Target, an HPt domain-containing protein from Bacteroidota (possibly one domain of it): MKYLPKIIDLDYLKKLSGGNTQLVVDMIKLFITEINIEIKLIEKGIVDNDFTLIKASIHNIRGVIHYVGLDKIVKKDLLEIEKLTINHLDTLEIELLFSKTNKQFKRAIDELNDWISLLNVQKTCE

Starting nanobody (VHH), numbered sequentially like the target: QVQLVESGGGSVQPGESLRLSCQASGRGLRRLLMAWYRQAPGKQRELVARIYRSGEIEYGDSAWGRFTISRDNTRNTVYLQMTSLNVEDTAVYYCNGLRLPLGGPPGILNYWGRGTQVTVSS

Folding the sequences together gives this model.
Amino acid sequence: MKYLPKIIDLDYLKKLSGGNTQLVVDMIKLFITEINIEIKLIEKGIVDNDFTLIKASIHNIRGVIHYVGLDKIVKKDLLEIEKLTINHLDTLEIELLFSKTNKQFKRAIDELNDWISLLNVQKTCE
Amino acid sequence: QVQLVESGGGSVQPGESLRLSCQASGRGLRRLLMAWYRQAPGKQRELVARIYRSGEIEYGDSAWGRFTISRDNTRNTVYLQMTSLNVEDTAVYYCNGLRLPLGGPPGILNYWGRGTQVTVSS
């Protein structure tokens, strides 16, 4: 298998940063940090059957995914997980659907780390 | 809305230490990526250190081995412990806070303090 399609779009961050490459890198790192925190909270919520925690963490993720264009990839599934937290009996269905979205988050983080490396080279080449 | 105020700057001799503080007001600093930058006369502003919400730390080249950043979210304060200071560390030191907005209008929340002067001279 040669490679997976790209799912990141940095156009929005580049516009917000006004062409400041270091600020784009900083915002990417901030996004990765936020996503990793929320993923761990969702995983804890699934283990503990804590639907309030899962819902809050899904909400936080939905608030930031547009910065890197990930909303067009995962938004539907995140909304569905949020709906499942309302009518909860157990976390099995949530866990299955989150496993799918978590694969996309891992791909996104890998792609974003590649972008950080590329952007740092561009900065040093002037 | 967050206001950042630096303190702890001053004049010292080479080899001495200083501890800078950055106090956040308003919503506090818990959800911010916090950093120290500095700007020496005639130079561009440069990263000294940053600390993420996760606790992960990155140091700029100028800080290597000599400076330590830390944060205390309960006091809404970020610190920069500077040791083995030399003349090249003379600069205005700025506190910076950065976050992605959750909800509300789109944008980047990027807060800067007014700076505190550090002068290293014999």

The site was mainly helical, with a hydrophobic patch (Leu16, Leu23, Met27, Leu30, Phe31, Tyr67) and several charged residues (Asp26, Lys29, Glu34, Glu38). The binder's CDR3 covered the patch, while CDR1 and CDR2 supplied salt bridges. Nothing was tested at the bench, so all structures and binding outcomes here are computed. Each trial was built on and compared with the reference, the best design up to that point.

In trial 1, R50V+Y52V+L100W sent computed binding sharply down. The variant could not be placed reliably on the target. In the reference, the binder's Arg50 paired with target Asp26, Tyr52 lay against target Lys29 and Thr33, and Leu100 sat in the hydrophobic patch. Lost charge, lost surface or tryptophan's bulk could each have been responsible.

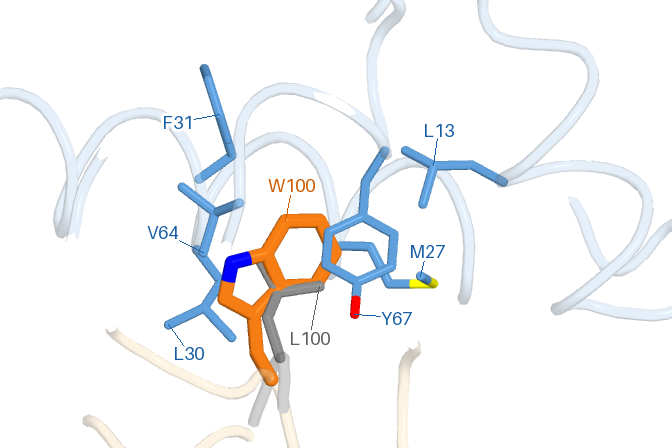
L100W near target Met27, Leu30, Phe31 and Tyr67, with the old side chain gray, the new one orange and target residues blue. Dashes in these pictures mark polar contacts in a single prediction; only those that persist from model to model count as bonds in the text.

Trial 2 made S54D, and predicted affinity stayed about level. This CDR2 serine had only grazed the target's Thr33 and Ile37. Aspartate rested against Ile37 but found no charged partner, and the reference was unchanged.

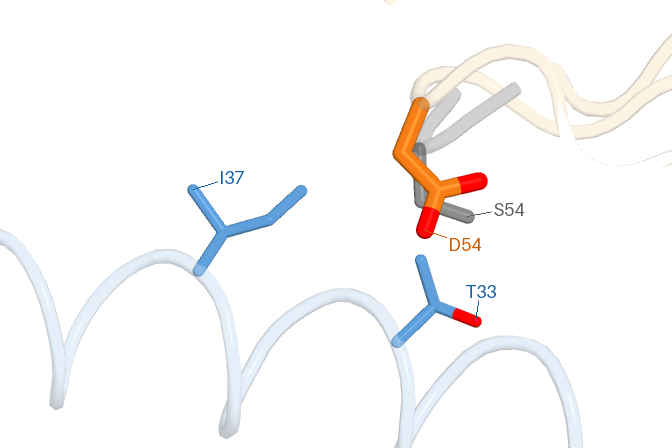
S54D beside target Thr33 and Ile37.

With R53L in trial 3, the modelled interaction got much weaker. No dependable pose emerged. Arg53, in CDR2, had formed a salt bridge with target Glu34 and leaned on target Ile37. Leucine offers nonpolar contact but no charge, which suggests that the charge mattered here.

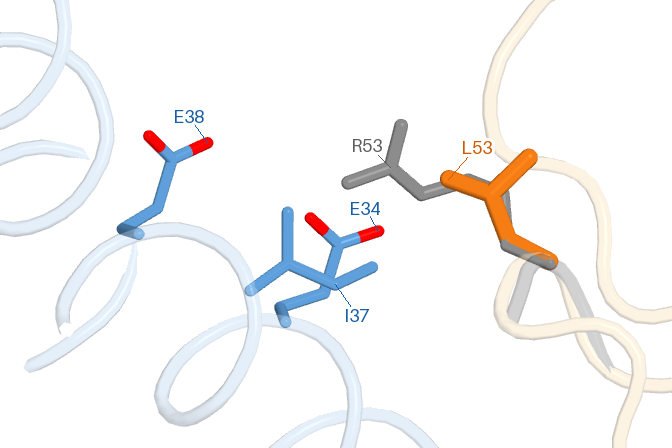
R53L with target Glu34, Ile37 and Glu38.

L102Y, in trial 4, left computed binding essentially unchanged. Leu102 of CDR3 had scarcely reached the target's Asn60 and Val64. Tyrosine settled against Val64, but the binder's Arg53 lost contact with target Ile37, perhaps cancelling any gain. The change was not kept.

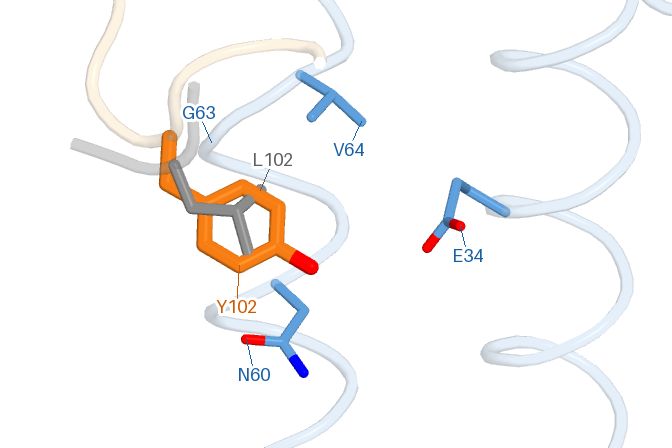
L102Y near target Glu34, Asn60 and Val64.

Trial 5 introduced L100R, which was expected to hurt a great deal. The model could not settle on a bound arrangement. The binder's leucine had nestled among target Met27, Leu30, Phe31 and Tyr67, and burying a charge in such oily surroundings was probably too costly.

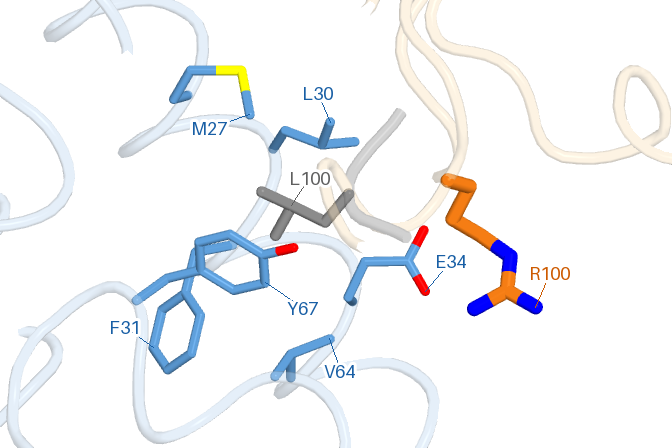
L100R overlaid on the earlier design's pose, among target Met27, Leu30, Phe31 and Tyr67.

For L100A+G107L+I108M in trial 6, predicted affinity was far lower. The pose was again uncertain. Within CDR3, alanine removed most of Leu100's side chain, leucine added bulk where Gly107 skimmed target Tyr12, Leu16 and Tyr67, and methionine replaced an isoleucine lying against target Leu16 and Met27. An underfilled patch or a distorted loop would both fit.

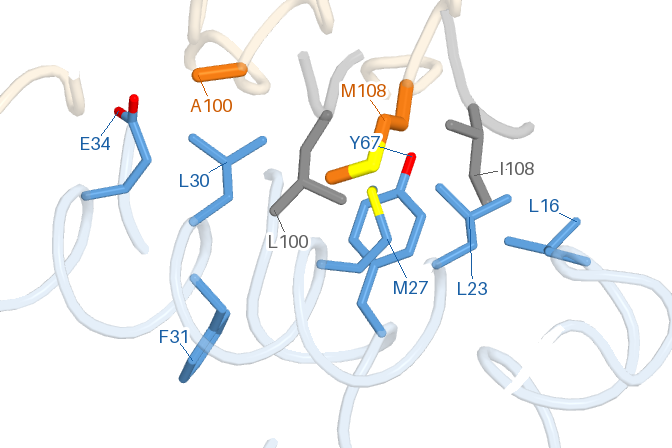
L100A and I108M superimposed on the earlier design's pose, near target Leu16, Met27, Leu30 and Tyr67.

Trial 7 combined S54D+L100F+L102R, and computed binding went up. The binder's Phe100 kept leucine's four partners and also reached target Val64. Arg102 lay against target Asn60 and hydrogen-bonded to it, Asp54 touched target Ile37, and Arg53 added close contact with target Glu34. S54D had been neutral alone, which pointed toward the CDR3 changes without separating them. This variant became the reference.

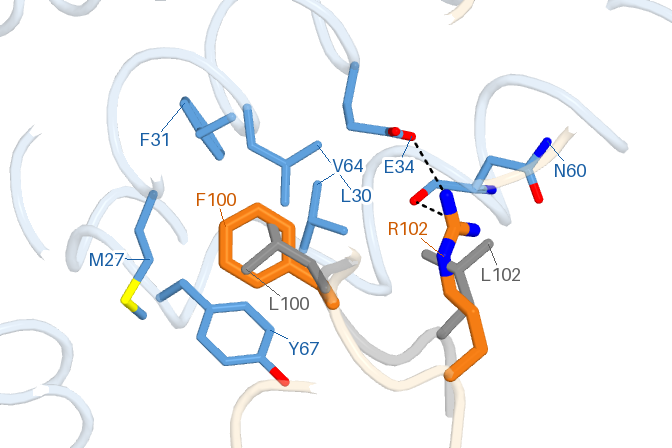
L100F and L102R with target Met27, Leu30, Phe31, Asn60, Val64 and Tyr67.

In trial 8, L29F made the modelled interaction stronger. Neither side chain at this CDR1 position had a lasting contact with the target, and the binder's Ile108 lost its contact with target Leu16. The contacts therefore did not explain the gain, though phenylalanine may have steadied the loop. The change was carried forward.

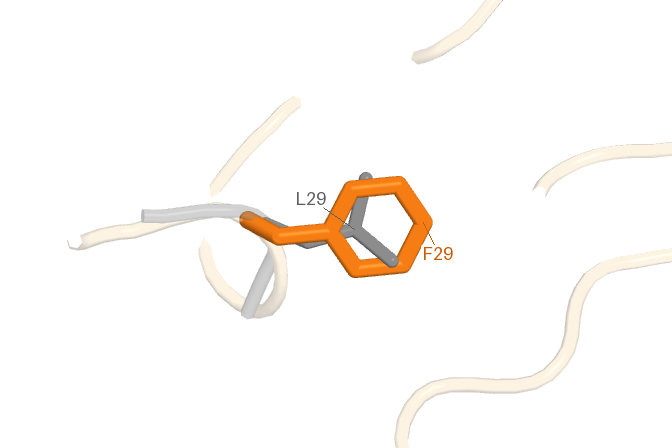
L29F, with no target residue near enough to be drawn.

Predicted affinity was lower with R53K, in trial 9. By now the binder's Arg53 bridged both Glu34 and Glu38 of the target. Lysine retained target Glu34 and Ile37 but not Glu38, probably because its single amino group spans less than arginine's broad guanidinium. Elsewhere, the binder's Ile108 regained target Leu16 and its Leu98 lost target Leu30.

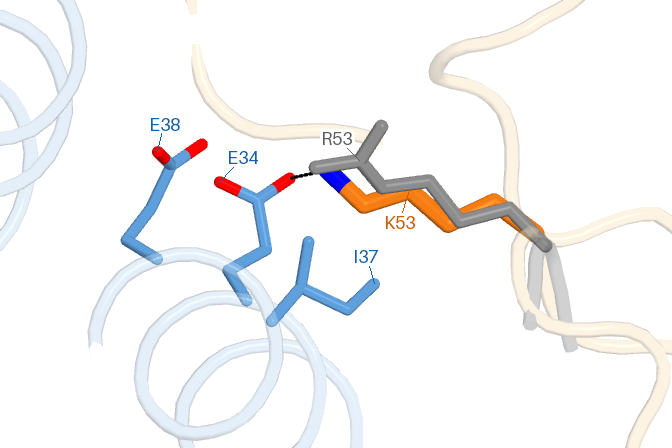
R53K facing target Glu34, Ile37 and Glu38.

Trial 10 made L33M, and computed binding went up by a large margin. Leu33 of CDR1 had hardly touched the target's Asp26 and Leu30, whereas methionine lay against both. Its longer, flexible chain plausibly filled a gap. The binder's Leu98 also gained contact with target Met27, although Arg102 lost its hydrogen bond to target Asn60. This design took over as the reference.

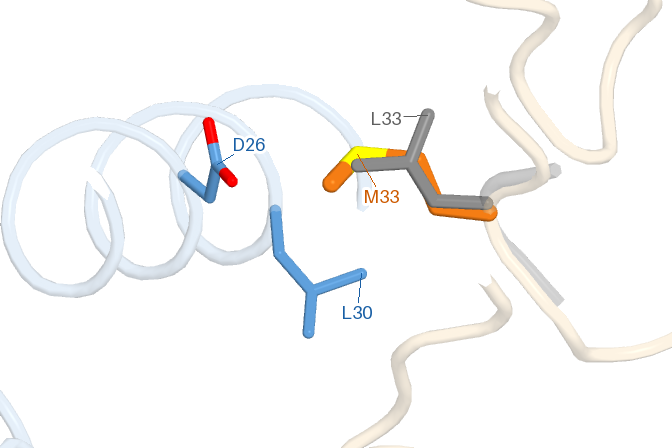
L33M next to target Asp26 and Leu30.

R50K+R53K+E58F, in trial 11, was expected to hurt substantially. In CDR2, Lys50 kept the salt bridge to target Asp26, but Lys53 again missed target Glu38, and Phe58 gave up glutamate's pairing with target Lys29 without finding another partner. The binder's Phe100 gained target Met27, but three other links disappeared: Arg31 to target Glu34, Met33 to target Leu30, and framework Tyr37 to target Asp26. The thinner polar network was a likely cause.

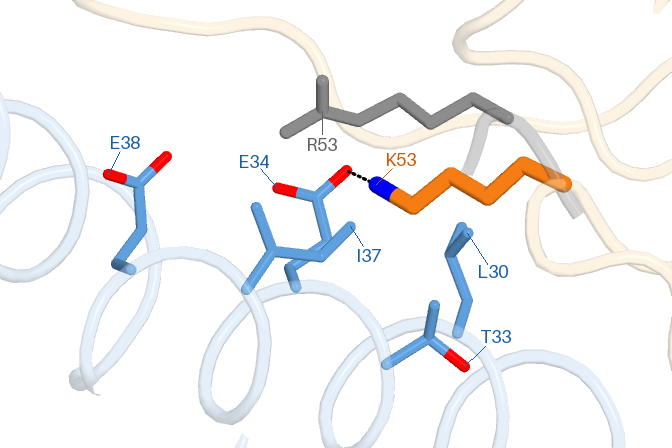
R53K near target Thr33, Glu34, Ile37 and Glu38.

The modelled interaction got weaker in trial 12, with L98I. Leu98 of CDR3 had touched the target's Leu23, Asp26, Met27 and Leu30, and isoleucine kept only Asp26 and Leu30. The two side chains are equal in size, so branching nearer the backbone apparently cost reach.

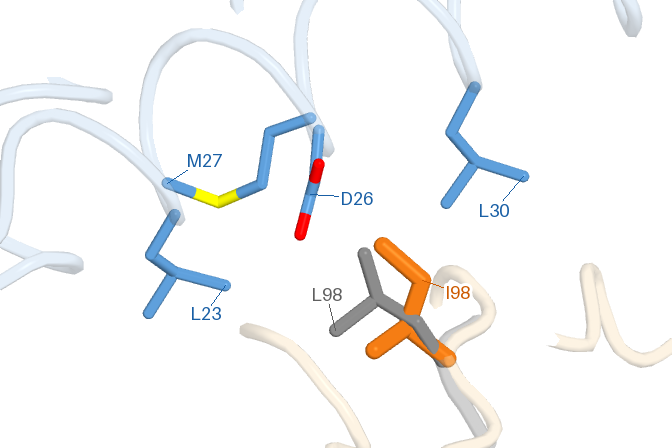
L98I among target Leu23, Asp26, Met27 and Leu30.

Trial 13 restored leucine with F100L, and computed binding went down. Both side chains touched target Leu30, Phe31 and Tyr67, but contacts shifted along CDR3. Pro101 gained a backbone hydrogen bond to target Tyr67, and Arg102 gained salt bridges to target Glu34 and Glu38. Meanwhile Pro106 lost target His66, Gly107 lost its backbone hydrogen bond to target Tyr67, and Ile108 lost target Met27. This single change supported a role for phenylalanine in trial 7, perhaps in seating the loop.

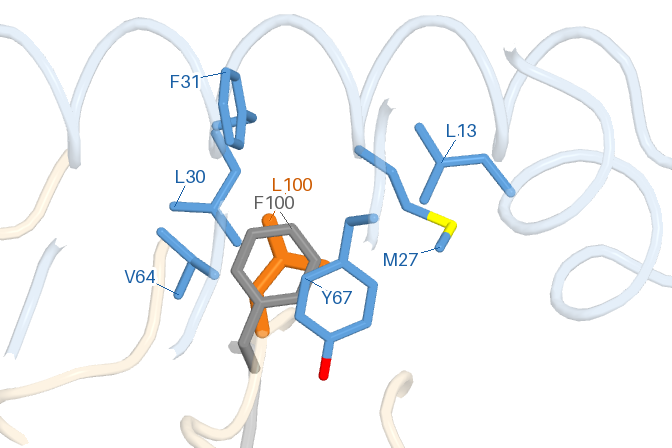
F100L with target Leu30, Phe31, Val64 and Tyr67.

With Y52W+R99L+F100M in trial 14, predicted affinity was much lower. The binder's Trp52 kept target Lys29 but traded Thr33 for Leu30, while position 99 remained marginal to the interface. Met100 touched more target residues than phenylalanine had, and Pro101 and Arg102 made the same new bonds as in trial 13. However, the binder's Met33 lost both its partners and Pro106 lost target His66. Tryptophan may have crowded Met33, but no variant isolated it.

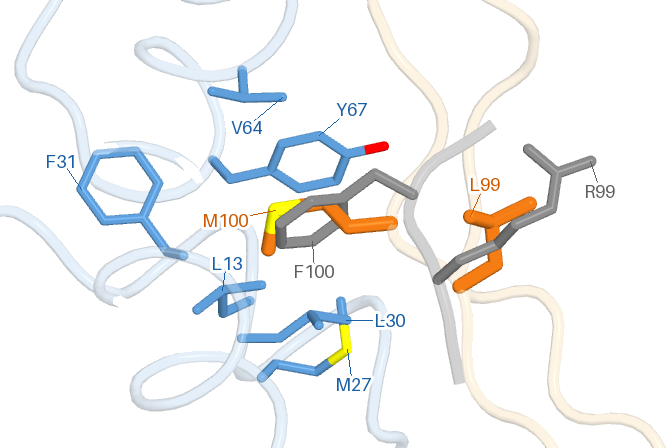
F100M and R99L near target Met27, Leu30, Phe31 and Tyr67.

In trial 15, R50P+L98F+N110D drove computed binding steeply down. No trustworthy complex was obtained. In the binder, proline removed Arg50's salt bridge to target Asp26 and could have strained the strand, phenylalanine may have overfilled Leu98's space, and aspartate put a charge near target Leu23. Their separate effects were unknown.

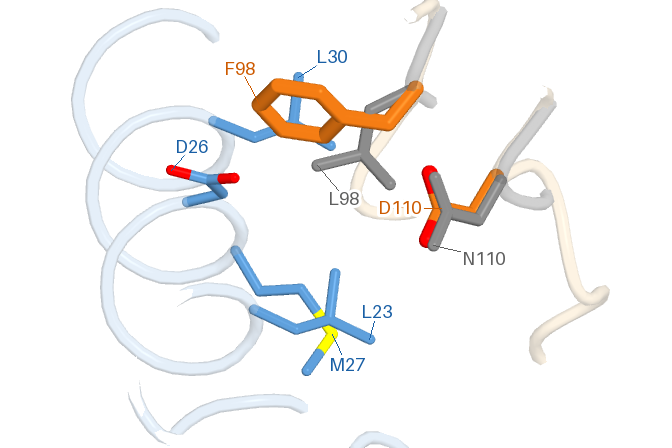
L98F and N110D laid over the earlier design's pose, by target Leu23, Asp26, Met27 and Leu30.

The best design overall came from trial 10 and carried L29F+L33M+S54D+L100F+L102R. Its interface was modelled with confidence, and its predicted affinity was far higher than that of the starting nanobody.

Final sequence: QVQLVESGGGSVQPGESLRLSCQASGRGFRRLMMAWYRQAPGKQRELVARIYRDGEIEYGDSAWGRFTISRDNTRNTVYLQMTSLNVEDTAVYYCNGLRFPRGGPPGILNYWGRGTQVTVSS

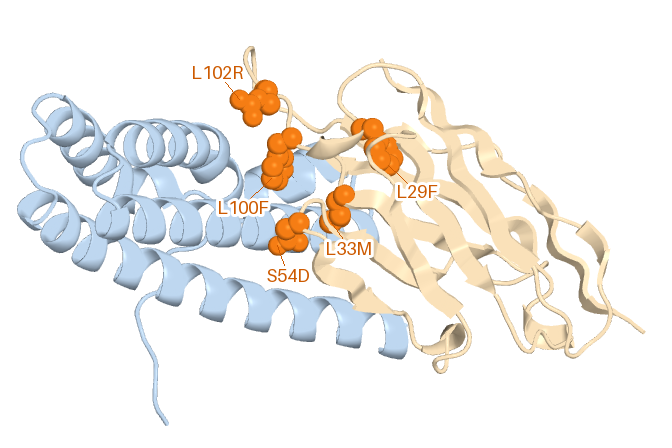
The final complex, with the target pale blue, the binder pale orange and side chains that differ from the start as orange spheres.

The predictions favored a binder that filled the target's hydrophobic patch with well-fitted nonpolar side chains: phenylalanine at 100 against target Leu30, Phe31 and Tyr67, leucine at 98 reaching target Leu23 and Met27, and methionine at 33 over target Asp26 and Leu30. They also favored arginine at binder position 53, spanning target Glu34 and Glu38, and phenylalanine at 29, for reasons that stayed unclear.

The binder's Arg31, Arg50 and Glu58 complemented target Glu34, Asp26 and Lys29, respectively. Tyr52 and Ile108 added packing, but none of these five was changed alone. Binder positions 54 and 102 appeared more tolerant. The changes to avoid, as modelled, were arginine or a return to leucine at 100, isoleucine at 98, and leucine or even lysine at 53.